The target is a dodecin domain-containing protein.

Target sequence: MSTHQIFKSIDLVGVSTEGFEDAVRKAVARAARTMRHLRWFEVLEQRGYLGDDAATVREYQVRVRLWFALEDAQDVSA

Starting minibinder: SLREVLELIREIVRVAKERGVPVDVWVEREGFYLIVPDEDGGKDVLFVSLDLDEEQAEAIEAILRDILRELRS

Here is the predicted structure of the unmutated complex.
Amino acid sequence: MSTHQIFKSIDLVGVSTEGFEDAVRKAVARAARTMRHLRWFEVLEQRGYLGDDAATVREYQVRVRLWFALEDAQDVSA
Amino acid sequence: SLREVLELIREIVRVAKERGVPVDVWVEREGFYLIVPDEDGGKDVLFVSLDLDEEQAEAIEAILRDILRELRS
């Protein structure tokens, strides 16, 4: 089907003590619980928060732009 | 709508205070971040643009309702 889908986005920040990949998974998982028609994501920014001893990475933070489809046909019709 | 988004955020803050959960709002020029700790020491962080359209607002409302449900559980 040649569709005229419209896409929009929201931004979330994933946070993880394990790494950036896990932070992305957490952001995506949170959105997926409630959003329909998620299609793709972009990593916009990667940041880290250091612990009080400064030698420890306390948090990995990723700002993720999640793109979802808007269409009257949805993914059911083409 | 942005109005419903803001109302949900007010309710999240109110319930968080009742439960002793520290919720933060960081304001910047284009919008604000809502920062809600979860039970595993992590955070749910949502960026709310001041320039939301209705479809973006609905997506954010759904996430906020889910956060509120977790705070109440």
């Amino acid at each position: 089907m040649s569709t005229h889908q419209i896409f929009k986005s929201i931004d979330l920040v994933g946070v993880s003590t394990e790494g950036f990949e896990d932070a992305v998974r957490k952001a995506v998982a949170r959105a997926a619980r409630t959003m329909r028609h998620l299609r793709w994501f972009e990593v916009l920014e990667q940041r880290g928060y250091l612990g009080d001893d400064a030698a420890t990475v306390r948090e990995y933070q990723v700002r993720v732009r999640l793109w979802f489809a808007l269409e009257d046909a949805q993914d059911v019709s083409a | 709508s942005l109005r419903e988004v803001l109302e949900l955020i007010r309710e999240i803050v109110r319930v968080a205070k009742e439960r002793g959960v520290p919720v933060d709002v960081w304001v910047e020029r284009e919008g604000f971040y809502l920062i809600v700790p979860d039970e595993d020491g992590g955070k749910d962080v949502l960026f709310v643009s001041l320039d939301l359209d209705e479809e973006q607002a609905e997506a954010i409302e759904a996430i906020l309702r889910d956060i509120l449900r977790e705070l109440r559980s």

All structures and outcomes here are computed predictions, with no experimental confirmation.

## Mutant 1: F47Y and A62G

F47Y with A62G is expected to improve binding, and this mutant becomes the current lead. The starting binder has no reliable placement on the target. Now Y47, on the binder's third strand, makes a backbone-to-backbone hydrogen bond with target D11 and rests against target D11 and R63. G62, on the binder's second helix, just grazes target T34. The added hydroxyl may suit its charged surroundings, or glycine may give the helix room.

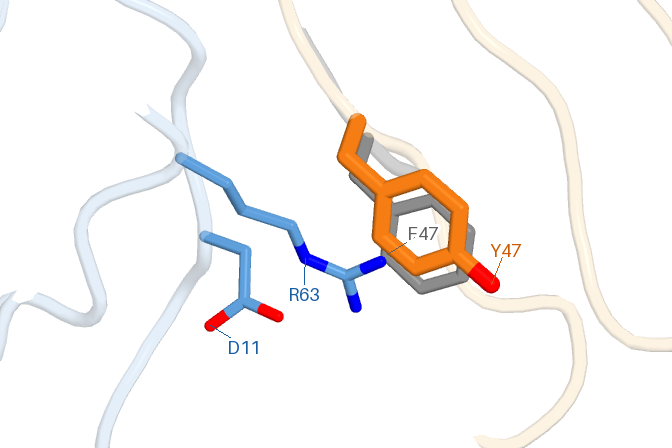
F47Y beside target D11 and R63, with the old side chain gray, the new one orange and target residues blue. Dashes in these pictures mark polar contacts in a single prediction; only those that persist from model to model count as bonds in the text.

## Mutant 2: Y47T, D53E, I60V and E70R

These mutations raise a flag for a predicted affinity loss, and the binding mode becomes uncertain. In the current lead, I60 leans on target I10, D53 pairs with target K8, and E70 forms salt bridges with target R30 and R33. E70R may repel those arginines, while smaller side chains at 47 and 60 may give up packing.

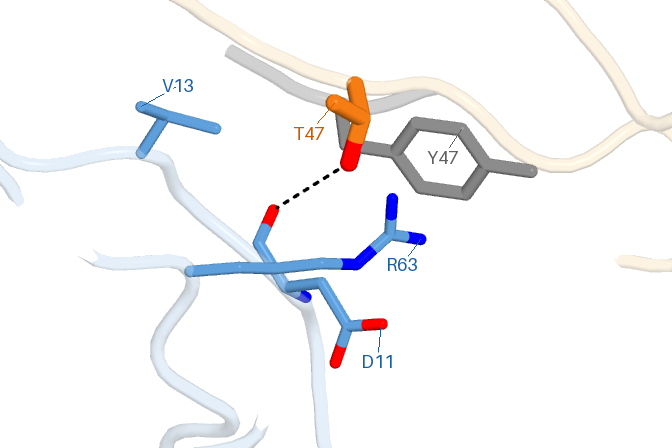
Y47T with target D11, V13 and R63.

## Mutant 3: E55H and I60Q

E55H and I60Q leave a weaker predicted binder, with no dependable fit. On the second helix, E55 had paired with target K8 and touched target L70. Histidine removes that negative charge, and glutamine at 60 offers a polar group to hydrophobic target I10. Either could be costly.

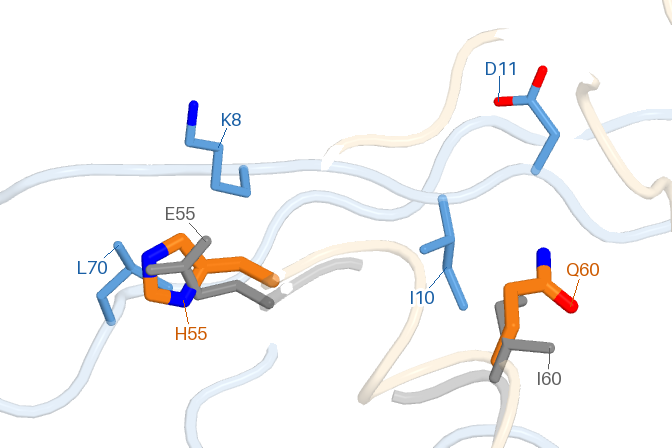
E55H and I60Q with target K8, I10, D11 and L70.

## Mutant 4: V45L and D66H

So, V45L with D66H versus the current lead: the mutant is modelled to bind far more weakly, and its placement is unresolved. Binder V45 had lain against target V13, their backbones hydrogen bonded, and leucine may fit this strand pairing less well. D66H also removes the acid that bridged to target R30 and R33.

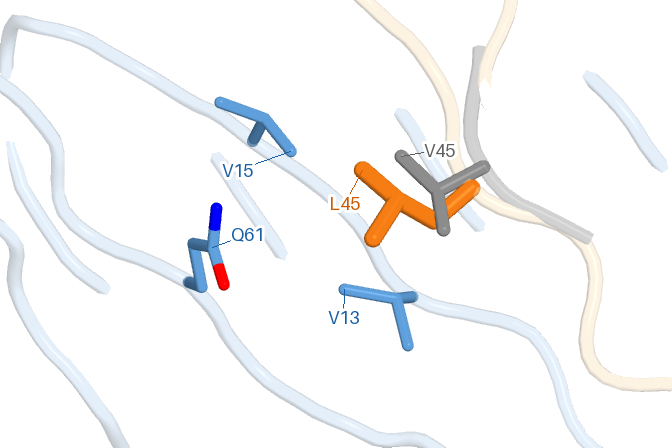
V45L with target V13, V15 and Q61.

## Mutant 5: V45R and Q56E

V45R with Q56E is expected to weaken binding greatly, and no clear complex emerges. A long, charged arginine replaces the compact valine beside target V13. Binder Q56 had touched target I10 and hydrogen bonded to the backbone of target S9. If its amide is the donor in that bond, glutamate cannot stand in.

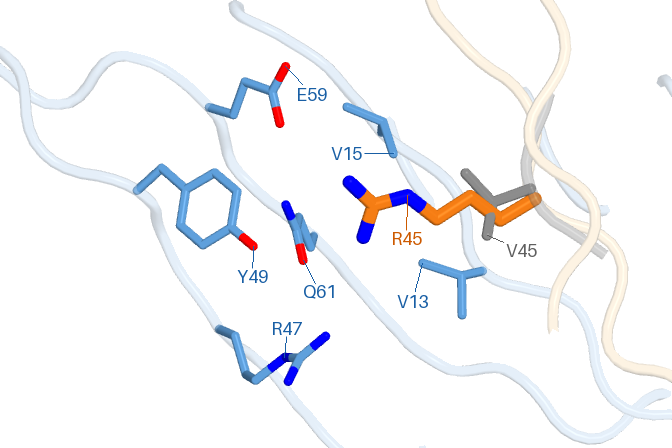
V45R with target V13, V15, R47, Y49, E59 and Q61.

## Mutant 6: V45Y and E70Q

The flag on V45Y with E70Q is a large predicted affinity loss, with the docking again in doubt. Tyrosine may be too bulky beside target V13, and neutral glutamine cannot keep the salt bridges to target R30 and R33. Three replacements now suggest that binder position 45 prefers a small, beta-branched side chain, though each comes with another mutation.

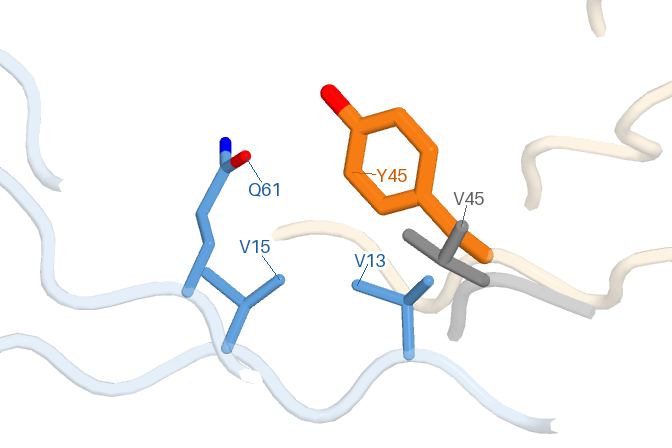
V45Y with target V13, V15 and Q61.

## Mutant 7: Y47R and R69I

Y47R and R69I make for a weaker predicted binder that cannot be placed reliably. Removing binder R69 should ease repulsion from nearby target R33. However, Y47R puts a positive charge where tyrosine lay against target R63, which may outweigh any relief.

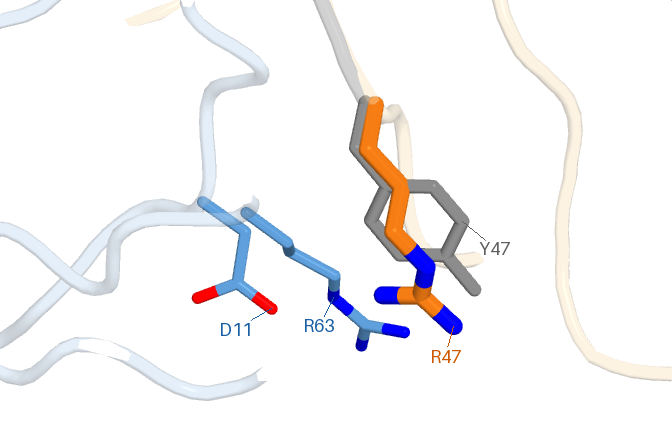
Y47R with target D11 and R63.

## Mutant 8: Y33S and I67A

Against the current lead, Y33S with I67A is computed to bind far more weakly, with no settled arrangement. Y33, on the binder's second strand, had covered target V13 and hydrogen bonded to target R63, and serine is probably too short for either job. Binder I67 only brushed target R30, but alanine might give the binder's own fold less support.

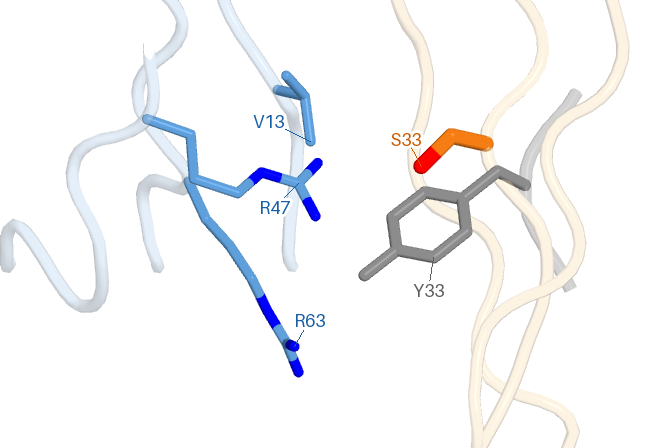
Y33S with target V13, R47 and R63.

## Mutant 9: Y47F, A59Y, G62D and I67A

This set is expected to weaken binding sharply, leaving the interface undefined. Binder A59 had nestled among target I10, M35 and F68, a hydrophobic patch where tyrosine may not fit. The mutant also undoes Y47F's reverse from mutant 1, adds a charge near target T34 and repeats I67A, so crowding is only one possible cause.

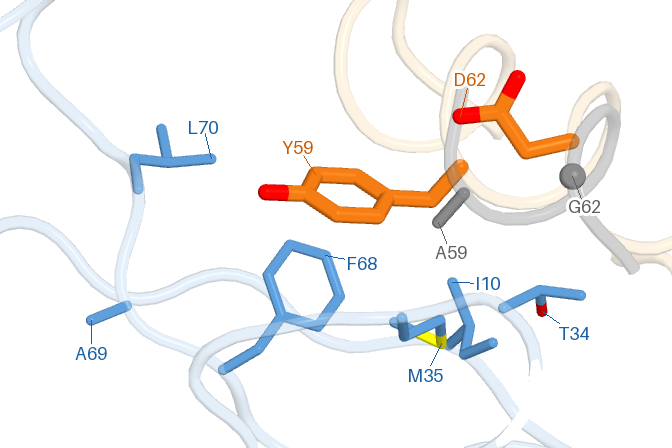
A59Y and G62D with target I10, T34, M35, F68, A69 and L70.

## Mutant 10: Y33R and E70D

Y33R with E70D is flagged for a predicted drop in affinity, and its position on the target is unclear. Arginine at 33 brings a like charge toward target R63, tyrosine's former hydrogen bond partner. E70D keeps its charge but may reach target R30 and R33 less easily.

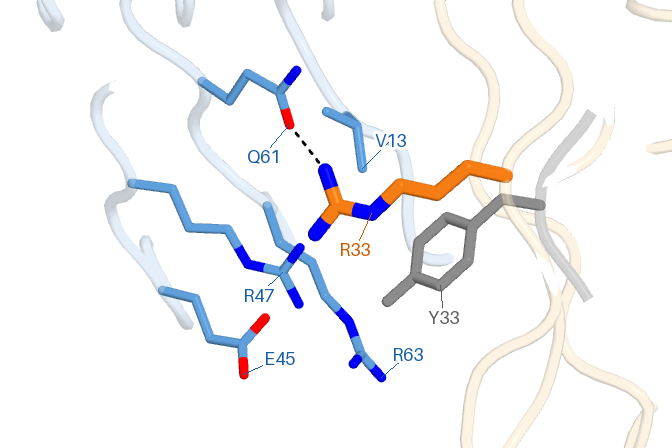
Y33R with target V13, E45, R47, Q61 and R63.

## Mutant 11: Y33F and S49P

Y33F and S49P yield a stronger predicted binder, which becomes the current lead. Binder F33 loses the hydrogen bond but lies against target V13 and R63, while binder E28 gains a salt bridge to that arginine. Dropping the hydroxyl may free it for a charged partner. Position 49 has no consistent target contact as serine or proline, so contacts do not explain any part it plays.

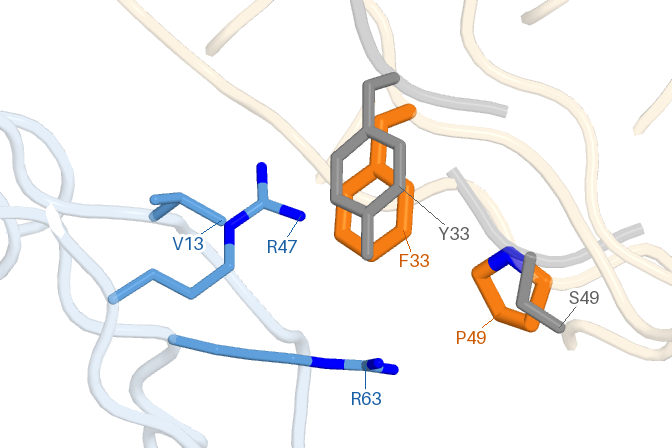
Y33F and S49P with target V13, R47 and R63.

## Mutant 12: D38N and E39P

So, D38N with E39P versus the current lead: the mutant is predicted to bind tighter, and both mutations stay. Neither old residue steadily engaged the target. N38 now skims target R30, and P39, in a loop, still has no lasting contact. Elsewhere, binder I63 gains packing against target L12 and R30, hinting at an indirect change in how the helix sits.

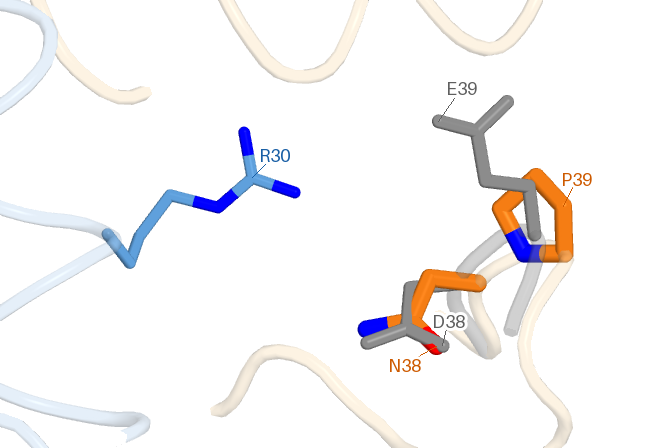
D38N and E39P with target R30.

## Mutant 13: L46I and E61M

L46I with E61M is expected to improve binding, and both carry forward. Binder position 46 meets target L12 before and after, while 61 has no regular target partner in either form. The contacts do not explain the gain, though isoleucine's preference for strands may help.

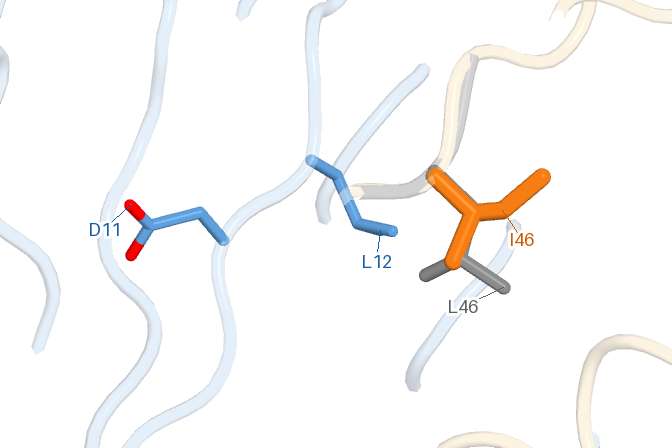
L46I with target D11 and L12.

## Mutant 14: D44S, Y47L, D53E and E55D

The flag on this set is a predicted affinity gain, making it the current lead. Binder S44 trades a salt bridge with target R30 for a hydrogen bond. L47 keeps the backbone bond and packing with target D11, E53 keeps the salt bridge but not the packing with target K8, and D55 still touches target L70.

Elsewhere, binder K43 gains a backbone hydrogen bond with target V15, and binder N38 hydrogen bonds to target R30. Binder E30 replaces E28 as the partner of target R63, while binder F33 leaves target V13 and R63. Longer strand pairing may explain the gain, but no single mutation can take the credit.

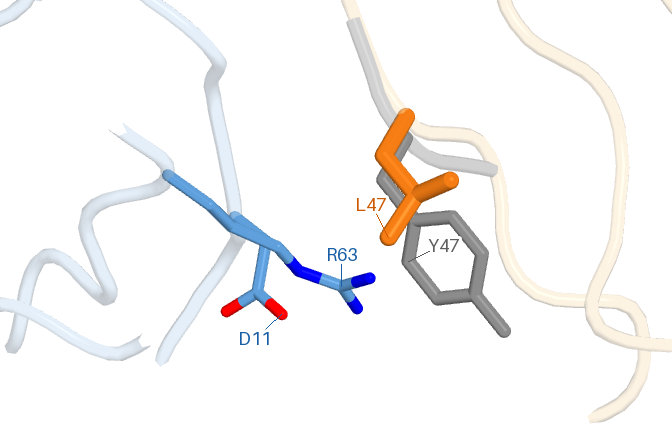
Y47L with target D11 and R63.

## Mutant 15: V36K and I63E

V36K and I63E leave a far weaker predicted binder, without a trustworthy docking. Binder I63 had been tucked among target L12, R30, A31 and M35, and burying a charge in that largely nonpolar site is probably expensive. V36K also adds a positive charge where valine lightly touched target R30.

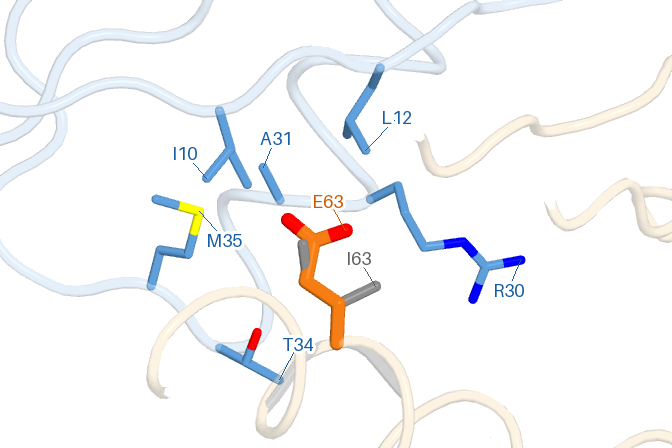
I63E laid onto the earlier design's pose, with target I10, L12, R30, A31, T34 and M35.

## Mutant 16: N38D and L47F

Compared with the current lead, N38D with L47F is modelled to bind more weakly, so neither is kept. Binder D38 turns the hydrogen bond with target R30 into a salt bridge, and F47 retains the contacts with target D11. Binder F33 returns to target V13 and R63, and binder E28 takes that arginine back from E30. However, binder K43 loses its backbone bond to target V15, suggesting that strand pairing matters more than the recovered side chain contacts.

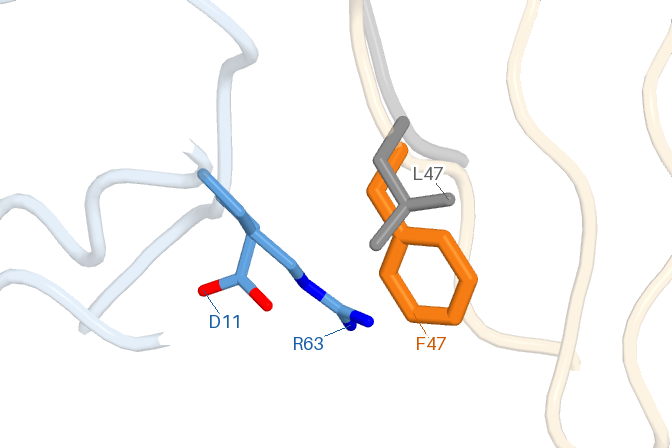
L47F with target D11 and R63.

## What this target wants

The best design is mutant 14, predicted to bind far better than the start and with a confidently modelled interface. It carries Y33F, D38N, E39P, D44S, L46I, F47L, S49P, D53E, E55D, E61M and A62G.

Final sequence: SLREVLELIREIVRVAKERGVPVDVWVEREGFFLIVPNPDGGKSVILVPLDLEEDQAEAIMGILRDILRELRS

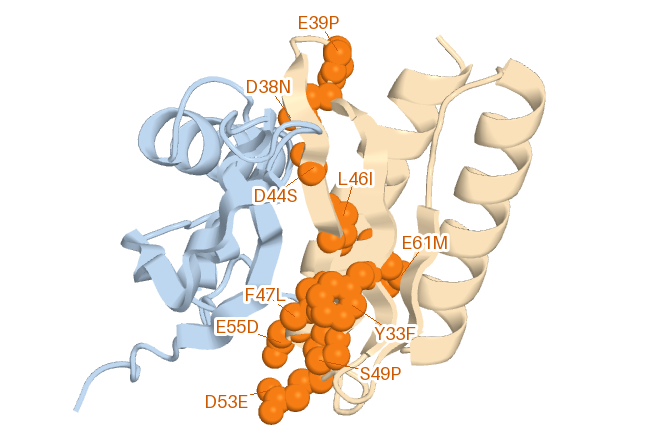
The final complex, with the target pale blue, the binder pale orange and side chains that differ from the start as orange spheres.

Every mutant combines changes, so preferences at single positions are inferences. The predictions favor a binder strand whose positions 43, 45 and 47 pair backbones with target V15, V13 and D11. They lean toward valine at 45, leucine at 47, and isoleucine at 46 against target L12.

Along the binder's second helix, they favor a small A59 and hydrophobic I60 and I63 over target I10, L12, M35 and F68, with Q56 bonding to the backbone of target S9. Around this core, binder acids meet target bases: E30 with R63, E53 with K8, D66 with R33, and E70 with R30 and R33. Neutral, polar N38 and S44 on the binder also suit target R30.

The predictions argue against larger side chains at binder positions 45 and 59, polar or charged ones at 60 and 63, losing the acids at 66 and 70, and placing positive charges near the target's arginines.